User: A tyrosine stands among charged side chains on a helical face of FliS, the flagellar secretion chaperone from Clostridia. What does a nanobody need to bind there?

The target sequence is: MADVNPYQAYLQNTVMMANHKELPALLYDGVLKFLGRAQKAIEAGEVPAAHEALIRAQEIINHLHATLDRNYEISADLAAIYEYCLRRLAEANLKKDAAIVAEVAELIKDLASTWRQAMARVGTNGAASGGS

The starting nanobody, numbered sequentially rather than by an antibody scheme, is: QVQLQESGGGLVQAGGSLRLSCAVSGITVSNYRMYWYRQAPGKQRELVAIIFLEGSTNYADSAKGRFTISRDNTKNTVYLQMDNLKPEDTAVYYCNAKRRGVSYWGQGTQVTVSS

Folding the sequences together gives this model.
């Protein structure tokens, strides 16, 4: 769909704008990977591994927070959620509490699903706009 | 049927206080992230406050120190206590419940703050 020359120029411009929209979903998948590692490490009593996995997850969330485009209405909601996740993961790391890790993982999964649904609509609109 | 019903809005002088209520049926408020939003005429809707499932809260900068979100699980009701109100707080205030891609909205309640 996206690979004809007039389409390629249009999709490159749309992908440059939508590239920033796709990136959060990929980063969310990374957070979920590290949260899964943290859960396994906590269950196994492997404190240094749990600590490292939680720090990695928090680093990705800090990046998501720092790169928010504050010009969009949804950015205030996302910022509040990221701040919450950071607080809860710090608490999970202090307490080695896998239930808190699971709570945050559920939130991140919901965000990832929401972004993928939004990305699917942008791709459909780009294809329709380019296809006529 | 999920229903969110806001009340407690009205006219108040600057410096005054109001308490908004959001009575909820069809869902349990402690299972959802509960939000207050507001929208002034001709402006974008903006976040005011969130209460998370575990009970911690977050506030927009414009609300910090003046507004308090809370919930009463026995009444299945969420509140917004608004103190030291300013004319720029004039807006329709909306209650909202979100979880797992689901979002429920109330109809809104008007708050008007006169100088």
């Amino acid at each position: 769909m996206a690979d004809v020359n007039p389409y390629q120029a249009y999709l490159q411009n749309t992908v440059m704008m939508a590239n920033h929209k796709e990136l959060p979903a990929l980063l969310y998948d990374g957070v979920l990977k590290f949260l899964g590692r943290a859960q396994k490490a906590i269950e196994a009593g492997e404190v240094p591994a749990a600590h490292e996995a939680l720090i990695r997850a928090q680093e990705i969330i800090n990046h998501l927070h720092a790169t928010l485009d504050r010009n969009y209405e949804i950015s205030a909601d996302l910022a509040a959620i990221y701040e919450y996740c950071l607080r809860r993961l710090a608490e999970a790391n202090l307490k080695k509490d896998a239930a808190i890790v699971a709570e945050v993982a559920e939130l991140i999964k919901d965000l990832a699903s929401t972004w993928r649904q939004a990305m699917a609509r942008v791709g459909t609109n780009g294809a329709a706009s380019g296809g006529s | 049927q999920v229903q969110l019903q806001e009340s407690g809005g009205g006219l108040v002088q600057a410096g005054g206080s109001l308490r908004l209520s959001c009575a909820v049926s069809g869902i349990t408020v402690s299972n959802y992230r509960m939000y207050w939003y507001r929208q002034a005429p001709g402006k974008q809707r903006e976040l005011v406050a969130i209460i998370f499932l575990e009970g911690s809260t977050n506030y927009a900068d414009s609300a910090k120190g003046r507004f308090t979100i809370s919930r009463d699980n026995t009444k299945n009701t969420v509140y917004l206590q608004m103190d030291n109100l300013k004319p720029e707080d004039t807006a329709v205030y909306y209650c909202n419940a979100k979880r797992r891609g689901v979002s429920y909205w109330g109809q809104g309640t008007q708050v008007t703050v006169s100088s």

Expert: All structures and binding effects here are a model's predictions, presumably reasonable but not measured. Each design is compared with the parent sequence, meaning the best one so far.

User: The binder's F52, in CDR2, rests against target I81 and Y84. Does F52M give better affinity than the parent sequence has?

Expert: No, predicted affinity is poorer, and no reliable pose emerges. Methionine is hydrophobic too, but this patch may need a flat, rigid ring.

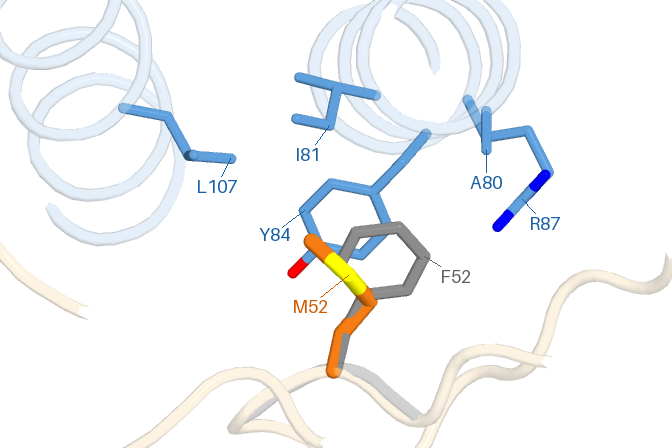
F52M near target I81 and Y84, with the old side chain gray, the new one orange and target residues blue. Only one of the repeated predictions is pictured each time, with dashes for its possible hydrogen bonds; the description keeps to bonds found in a majority of the models.

User: The binder's Y35, in CDR1, only grazes target D77 and I81. Can I order Y35D without worrying about losing binding?

Expert: No, predicted binding drops sharply, and the placement becomes uncertain. Losing the ring may leave a gap, and the new carboxylate could repel target D77.

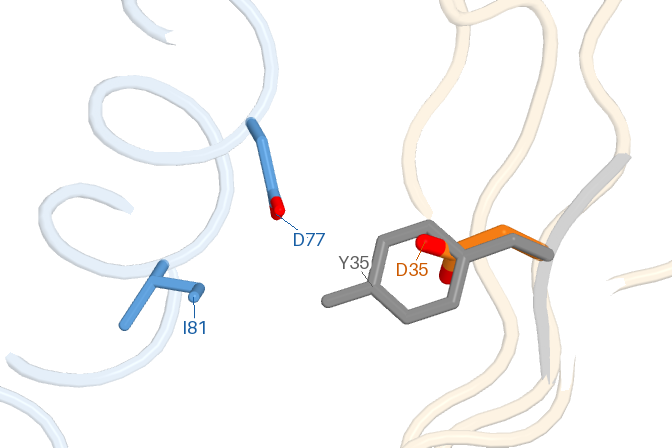
Y35D overlaid on the parent pose, beside target D77 and I81.

User: S56, in the binder's CDR2, lightly brushes target Y84 and R87. What happens to binding with S56T?

Expert: It is predicted to deteriorate greatly, leaving no dependable pose. Such light contact explains little, but the added methyl may crowd the target or strain the loop.

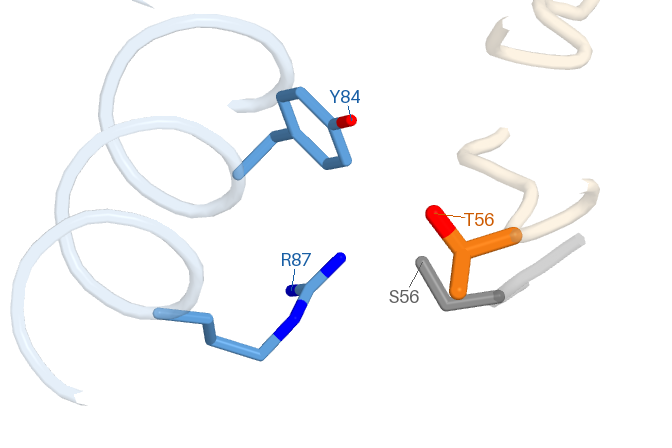
S56T beside target Y84 and R87.

User: S103, in the binder's CDR3, makes no lasting contact with the target. Would S103I strengthen the grip?

Expert: Yes, it strengthens modelled binding, so S103I enters the parent sequence. Isoleucine makes no consistent contact either, leaving the gain unexplained, though it might steady CDR3.

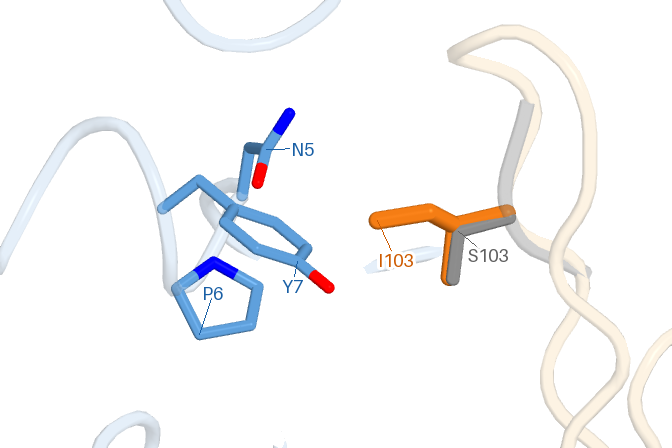
S103I near target N5, P6 and Y7, with the old binder overlaid on the new pose.

User: The binder's K98, in CDR3, forms a salt bridge with target D77. Does the K98R variant still hold on as well?

Expert: No, it is predicted to hold on far less well, and its position is unresolved. The charge is preserved, so arginine's longer, broader shape may fit poorly here.

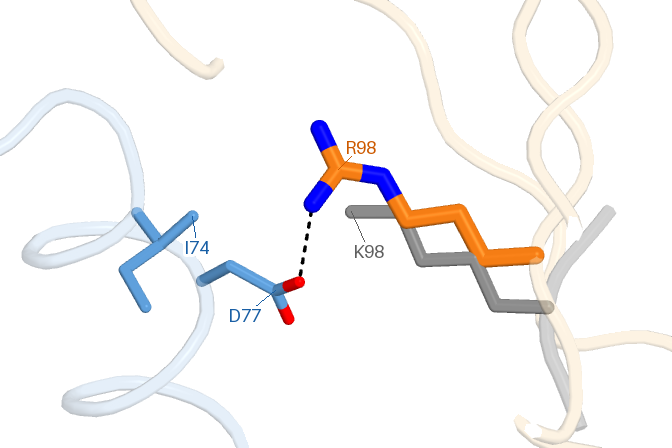
K98R near target I74 and D77.

User: Back at the binder's F52, which lies against target I81 and Y84, does F52I reduce affinity?

Expert: Yes, computed affinity falls steeply, with no trustworthy pose. As with methionine, hydrophobicity alone seems insufficient, and a short, branched chain probably cannot cover what the ring covers.

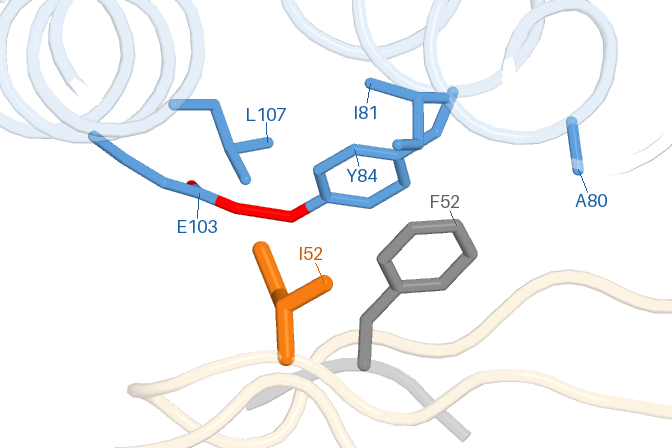
F52I near target I81, Y84 and L107.

User: N58, in the binder's CDR2, sits against target A80. Does N58E give better affinity?

Expert: No, predicted affinity is about equal, and the parent sequence stands. Glutamate keeps the A80 contact and forms a salt bridge with target R87, while binder Y37 gains a hydrogen bond to target D77. Repulsion from nearby target E83 may cancel those gains.

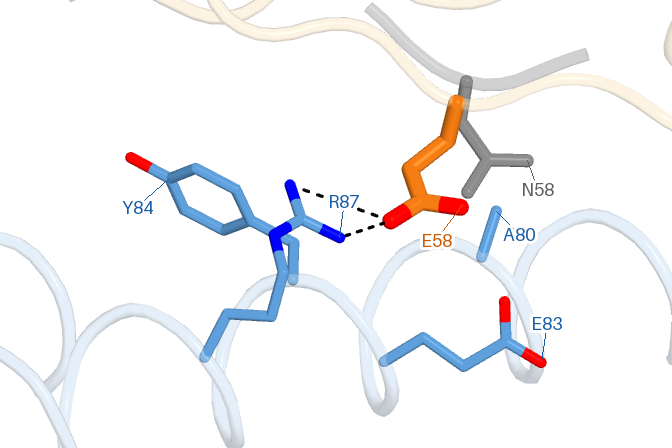
N58E among target A80, E83 and R87.

User: With binder N58 still against target A80, can I order N58T without losing binding?

Expert: No, binding is expected to drop. Threonine also touches A80, so the contacts do not explain it. Branching next to the backbone may be awkward here.

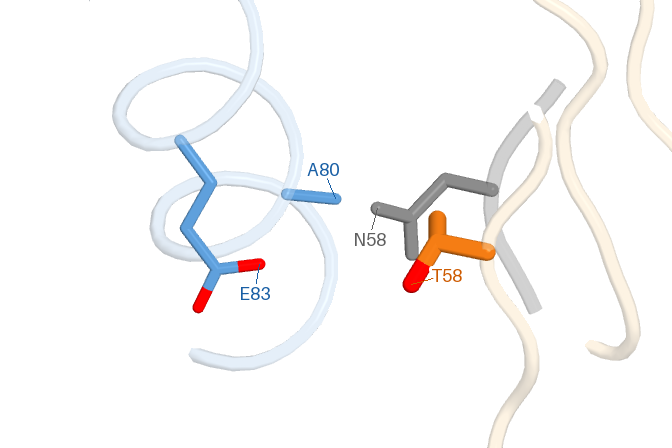
N58T beside target A80 and E83.

User: The binder's I103 has no regular partner on the target. What happens with I103F?

Expert: Predicted binding stays level, so isoleucine remains. The ring settles against target N5, P6 and Y7. Binder F52, E54 and R100 also gain contacts with target L107, E103 and Q117, respectively. However, binder R99 loses its salt bridge to target E106, and binder G101 its backbone hydrogen bond to target D110, suggesting an even trade.

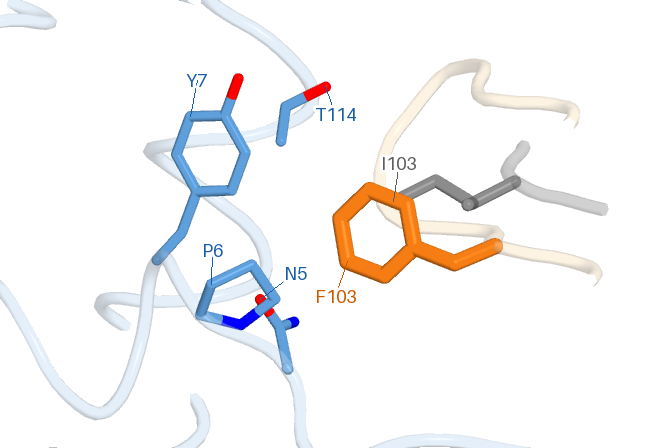
I103F near target N5, P6 and Y7.

User: In the current parent sequence, Y35 leans on target D77 and hydrogen-bonds to it. Would Y35A strengthen the grip?

Expert: No, the modelled grip weakens severely, and no clear pose remains. Alanine adds no charge, so losing the ring and its hydroxyl seems damaging in itself.

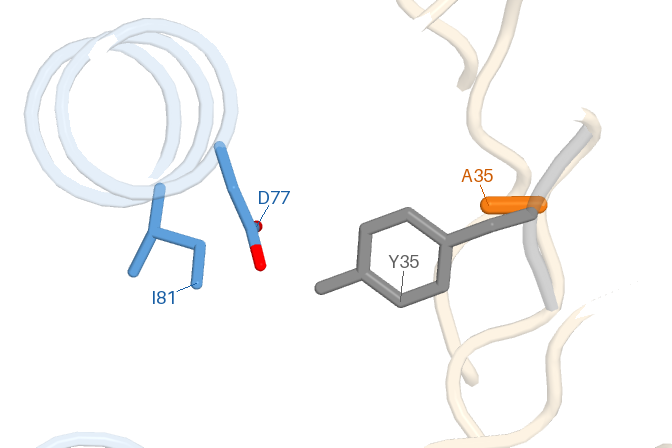
Y35A overlaid on the parent pose, beside target D77 and I81.

User: Serine has a hydroxyl, like the one binder Y35 offers target D77. Does the Y35S variant hold on as well as before?

Expert: No, it holds on much less well in the prediction, without a settled pose. Its hydroxyl probably cannot reach D77. Aspartate, alanine and serine all lack tyrosine's length and bulk.

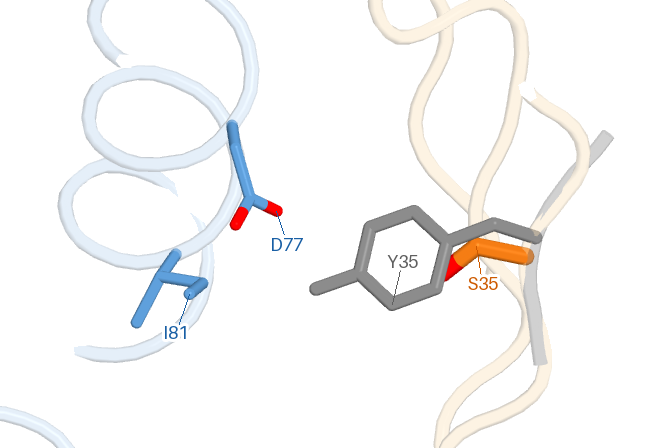
Y35S near target D77 and I81.

User: Does N58V, at the binder's contact with target A80, reduce affinity?

Expert: Yes, predicted affinity is greatly reduced, and the pose is doubtful. Valine shares threonine's branching, which supports the idea that this shape fits badly.

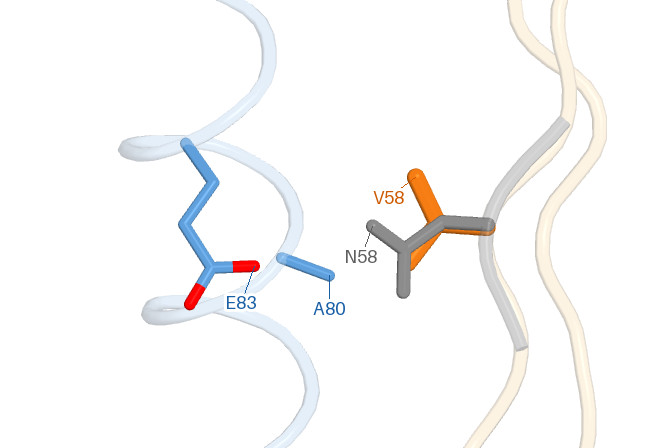
N58V near target A80 and E83.

User: At that same contact with target A80, does N58Y give the binder better affinity?

Expert: Yes, predicted affinity is better, and N58Y joins S103I in the parent sequence. Tyrosine still rests on A80, with no new partner evident. Its ring may cover the small alanine more fully, without the early branching of threonine or valine.

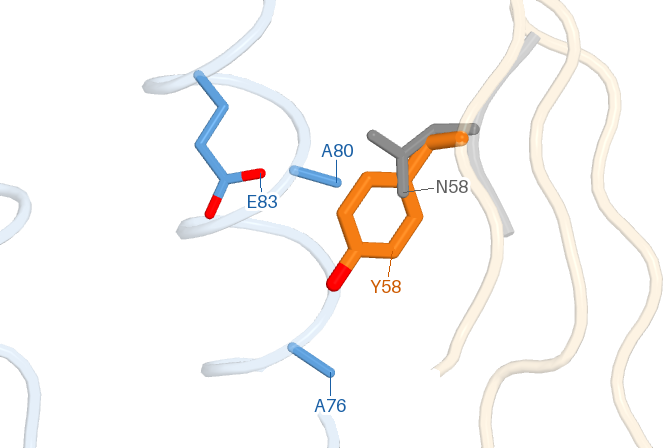
N58Y near target A76, A80 and E83.

User: Binder K98 still pairs with target D77. Can I order K98V without worrying about binding?

Expert: No, expect a large drop, with no credible pose in the model. Valine cannot form the salt bridge. Alongside the arginine result, this suggests that both lysine's charge and its shape matter.

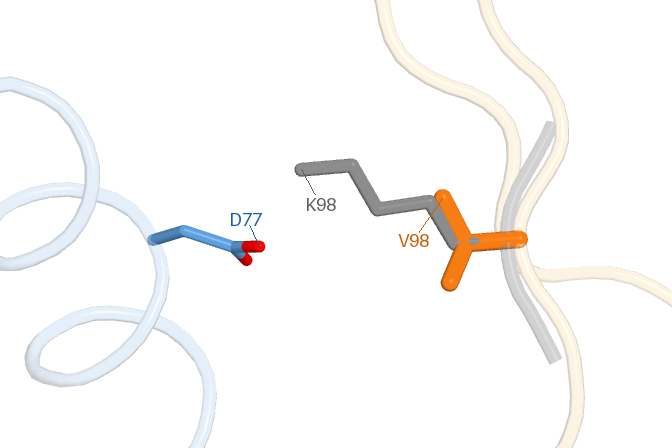
K98V overlaid on the parent pose, beside target D77.

User: What happens with F52P, where the binder's ring meets target I81 and Y84?

Expert: Predicted binding deteriorates badly, and the binder cannot be placed with confidence. Proline removes the aromatic surface, as methionine and isoleucine do, and may also distort the backbone.

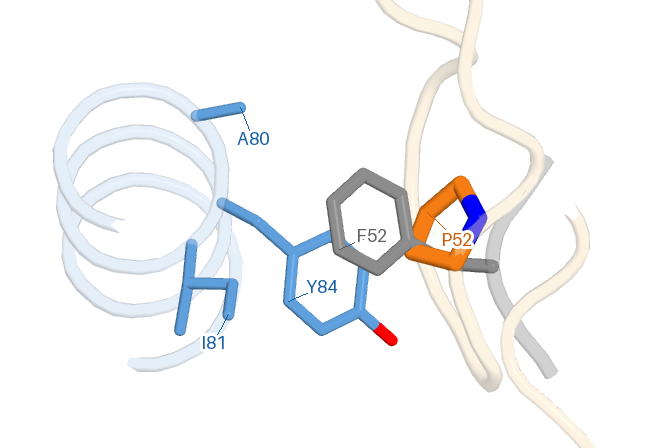
F52P overlaid on the parent pose, near target A80, I81 and Y84.

User: G101, in the binder's CDR3, makes a backbone hydrogen bond to target D110. Would G101S strengthen the grip?

Expert: No, it weakens the computed grip. Serine hydrogen-bonds to target S113 instead, and binder E54 gains contacts with target Y84 and E103. But binder S56 loses a hydrogen bond to target R87, and binder R99 its salt bridge to target E106. Glycine may permit a loop shape that seats the whole binder better.

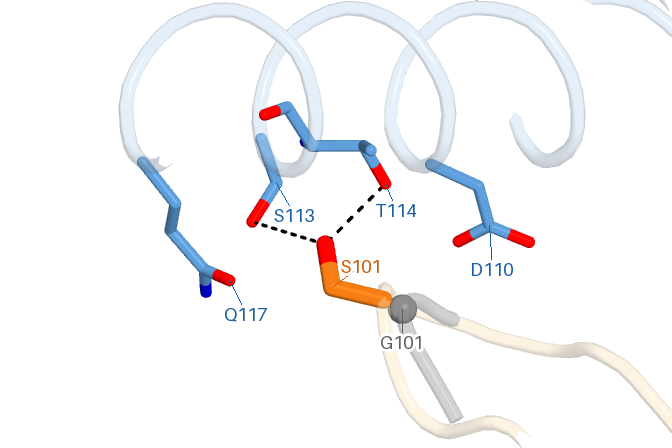
G101S near target D110, S113 and T114.

User: The binder's E54, in CDR2, touches target Y84, forms a salt bridge with target R88 and lies close to target E103. Does the E54R variant hold on as well?

Expert: Yes, it is predicted to hold on even better, and E54R is carried forward. The pose shifts, with arginine lying against target E103, forming a salt bridge with target E106 and hydrogen-bonding to the backbone of target A99. Swapping repulsion for attraction on this acidic patch probably helps.

Elsewhere, binder F52, S56 and T57 gain contacts with target L107, Y84 and R87, respectively. Binder L47 leaves target A76, while binder S56 and R100 give up their bonds to target R87 and E106.

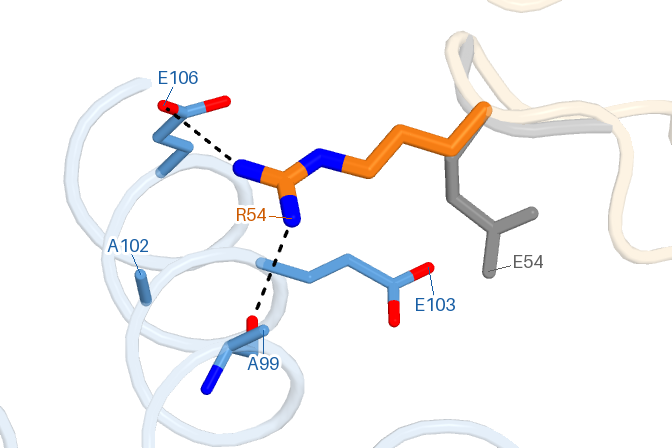
E54R near target A99, E103 and E106, with the old binder overlaid on the new pose.

User: Binder S56 now presses against target Y84. Does S56G reduce affinity?

Expert: No, it raises predicted affinity, and the replacement is kept. Glycine only skims Y84, while binder R33 and F52 gain packing against target I81. Removing the side chain may let the binder settle closer or ease the turn, which also fits the loss with bulkier threonine in the starting design.

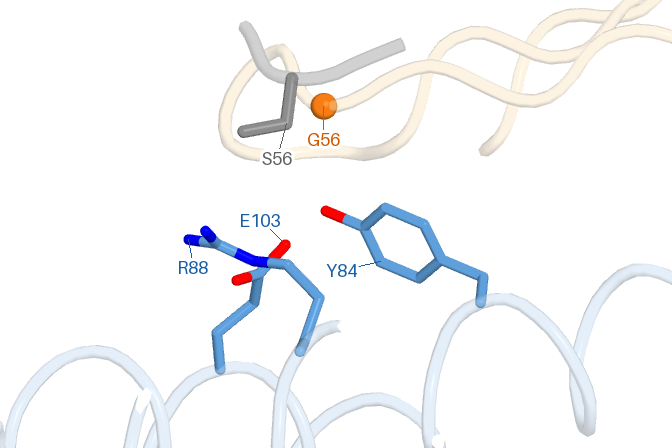
S56G near target Y84, R88 and E103.

User: Which design comes out best overall?

Expert: The one carrying E54R, S56G, N58Y and S103I. It is predicted to bind far better than the start, with a confidently modelled interface.

Its sequence is: QVQLQESGGGLVQAGGSLRLSCAVSGITVSNYRMYWYRQAPGKQRELVAIIFLRGGTYYADSAKGRFTISRDNTKNTVYLQMDNLKPEDTAVYYCNAKRRGVIYWGQGTQVTVSS

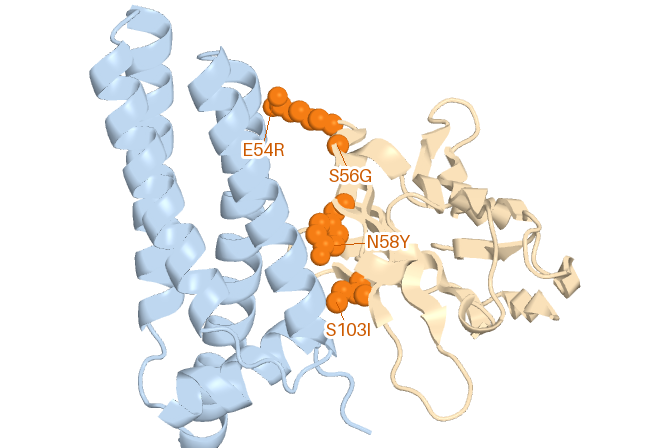
The final complex, with the target pale blue, the binder pale orange and the changed side chains as orange spheres.

User: What does this target want from a binder?

Expert: The predictions favor an aromatic center surrounded by positive charges. Binder F52 covers target I81, Y84 and L107, while binder Y35 and K98 meet target D77 with a hydrogen bond and a salt bridge. Every replacement tried at these positions lowers predicted binding. Tyrosine suits binder position 58, where it ends up against target A80 and hydrogen-bonded to target E83.

Around that center, binder R54 pairs with target E106. Binder R33 and R99 pair with target D110, and framework R45 with target E73, although these arginines are untested by replacement. Glycine is favored at binder positions 56 and 101, probably for fit or loop shape. Position 103 does well with isoleucine, which finally rests on target P6, and about equally with phenylalanine.

The predictions argue against losing the ring at binder position 35 or 52, putting threonine at 56, or using threonine or valine at 58. Glutamate at 54 is less favored than arginine beside the target's acidic patch, yet a positive charge alone is no guarantee: position 98 favors lysine over arginine.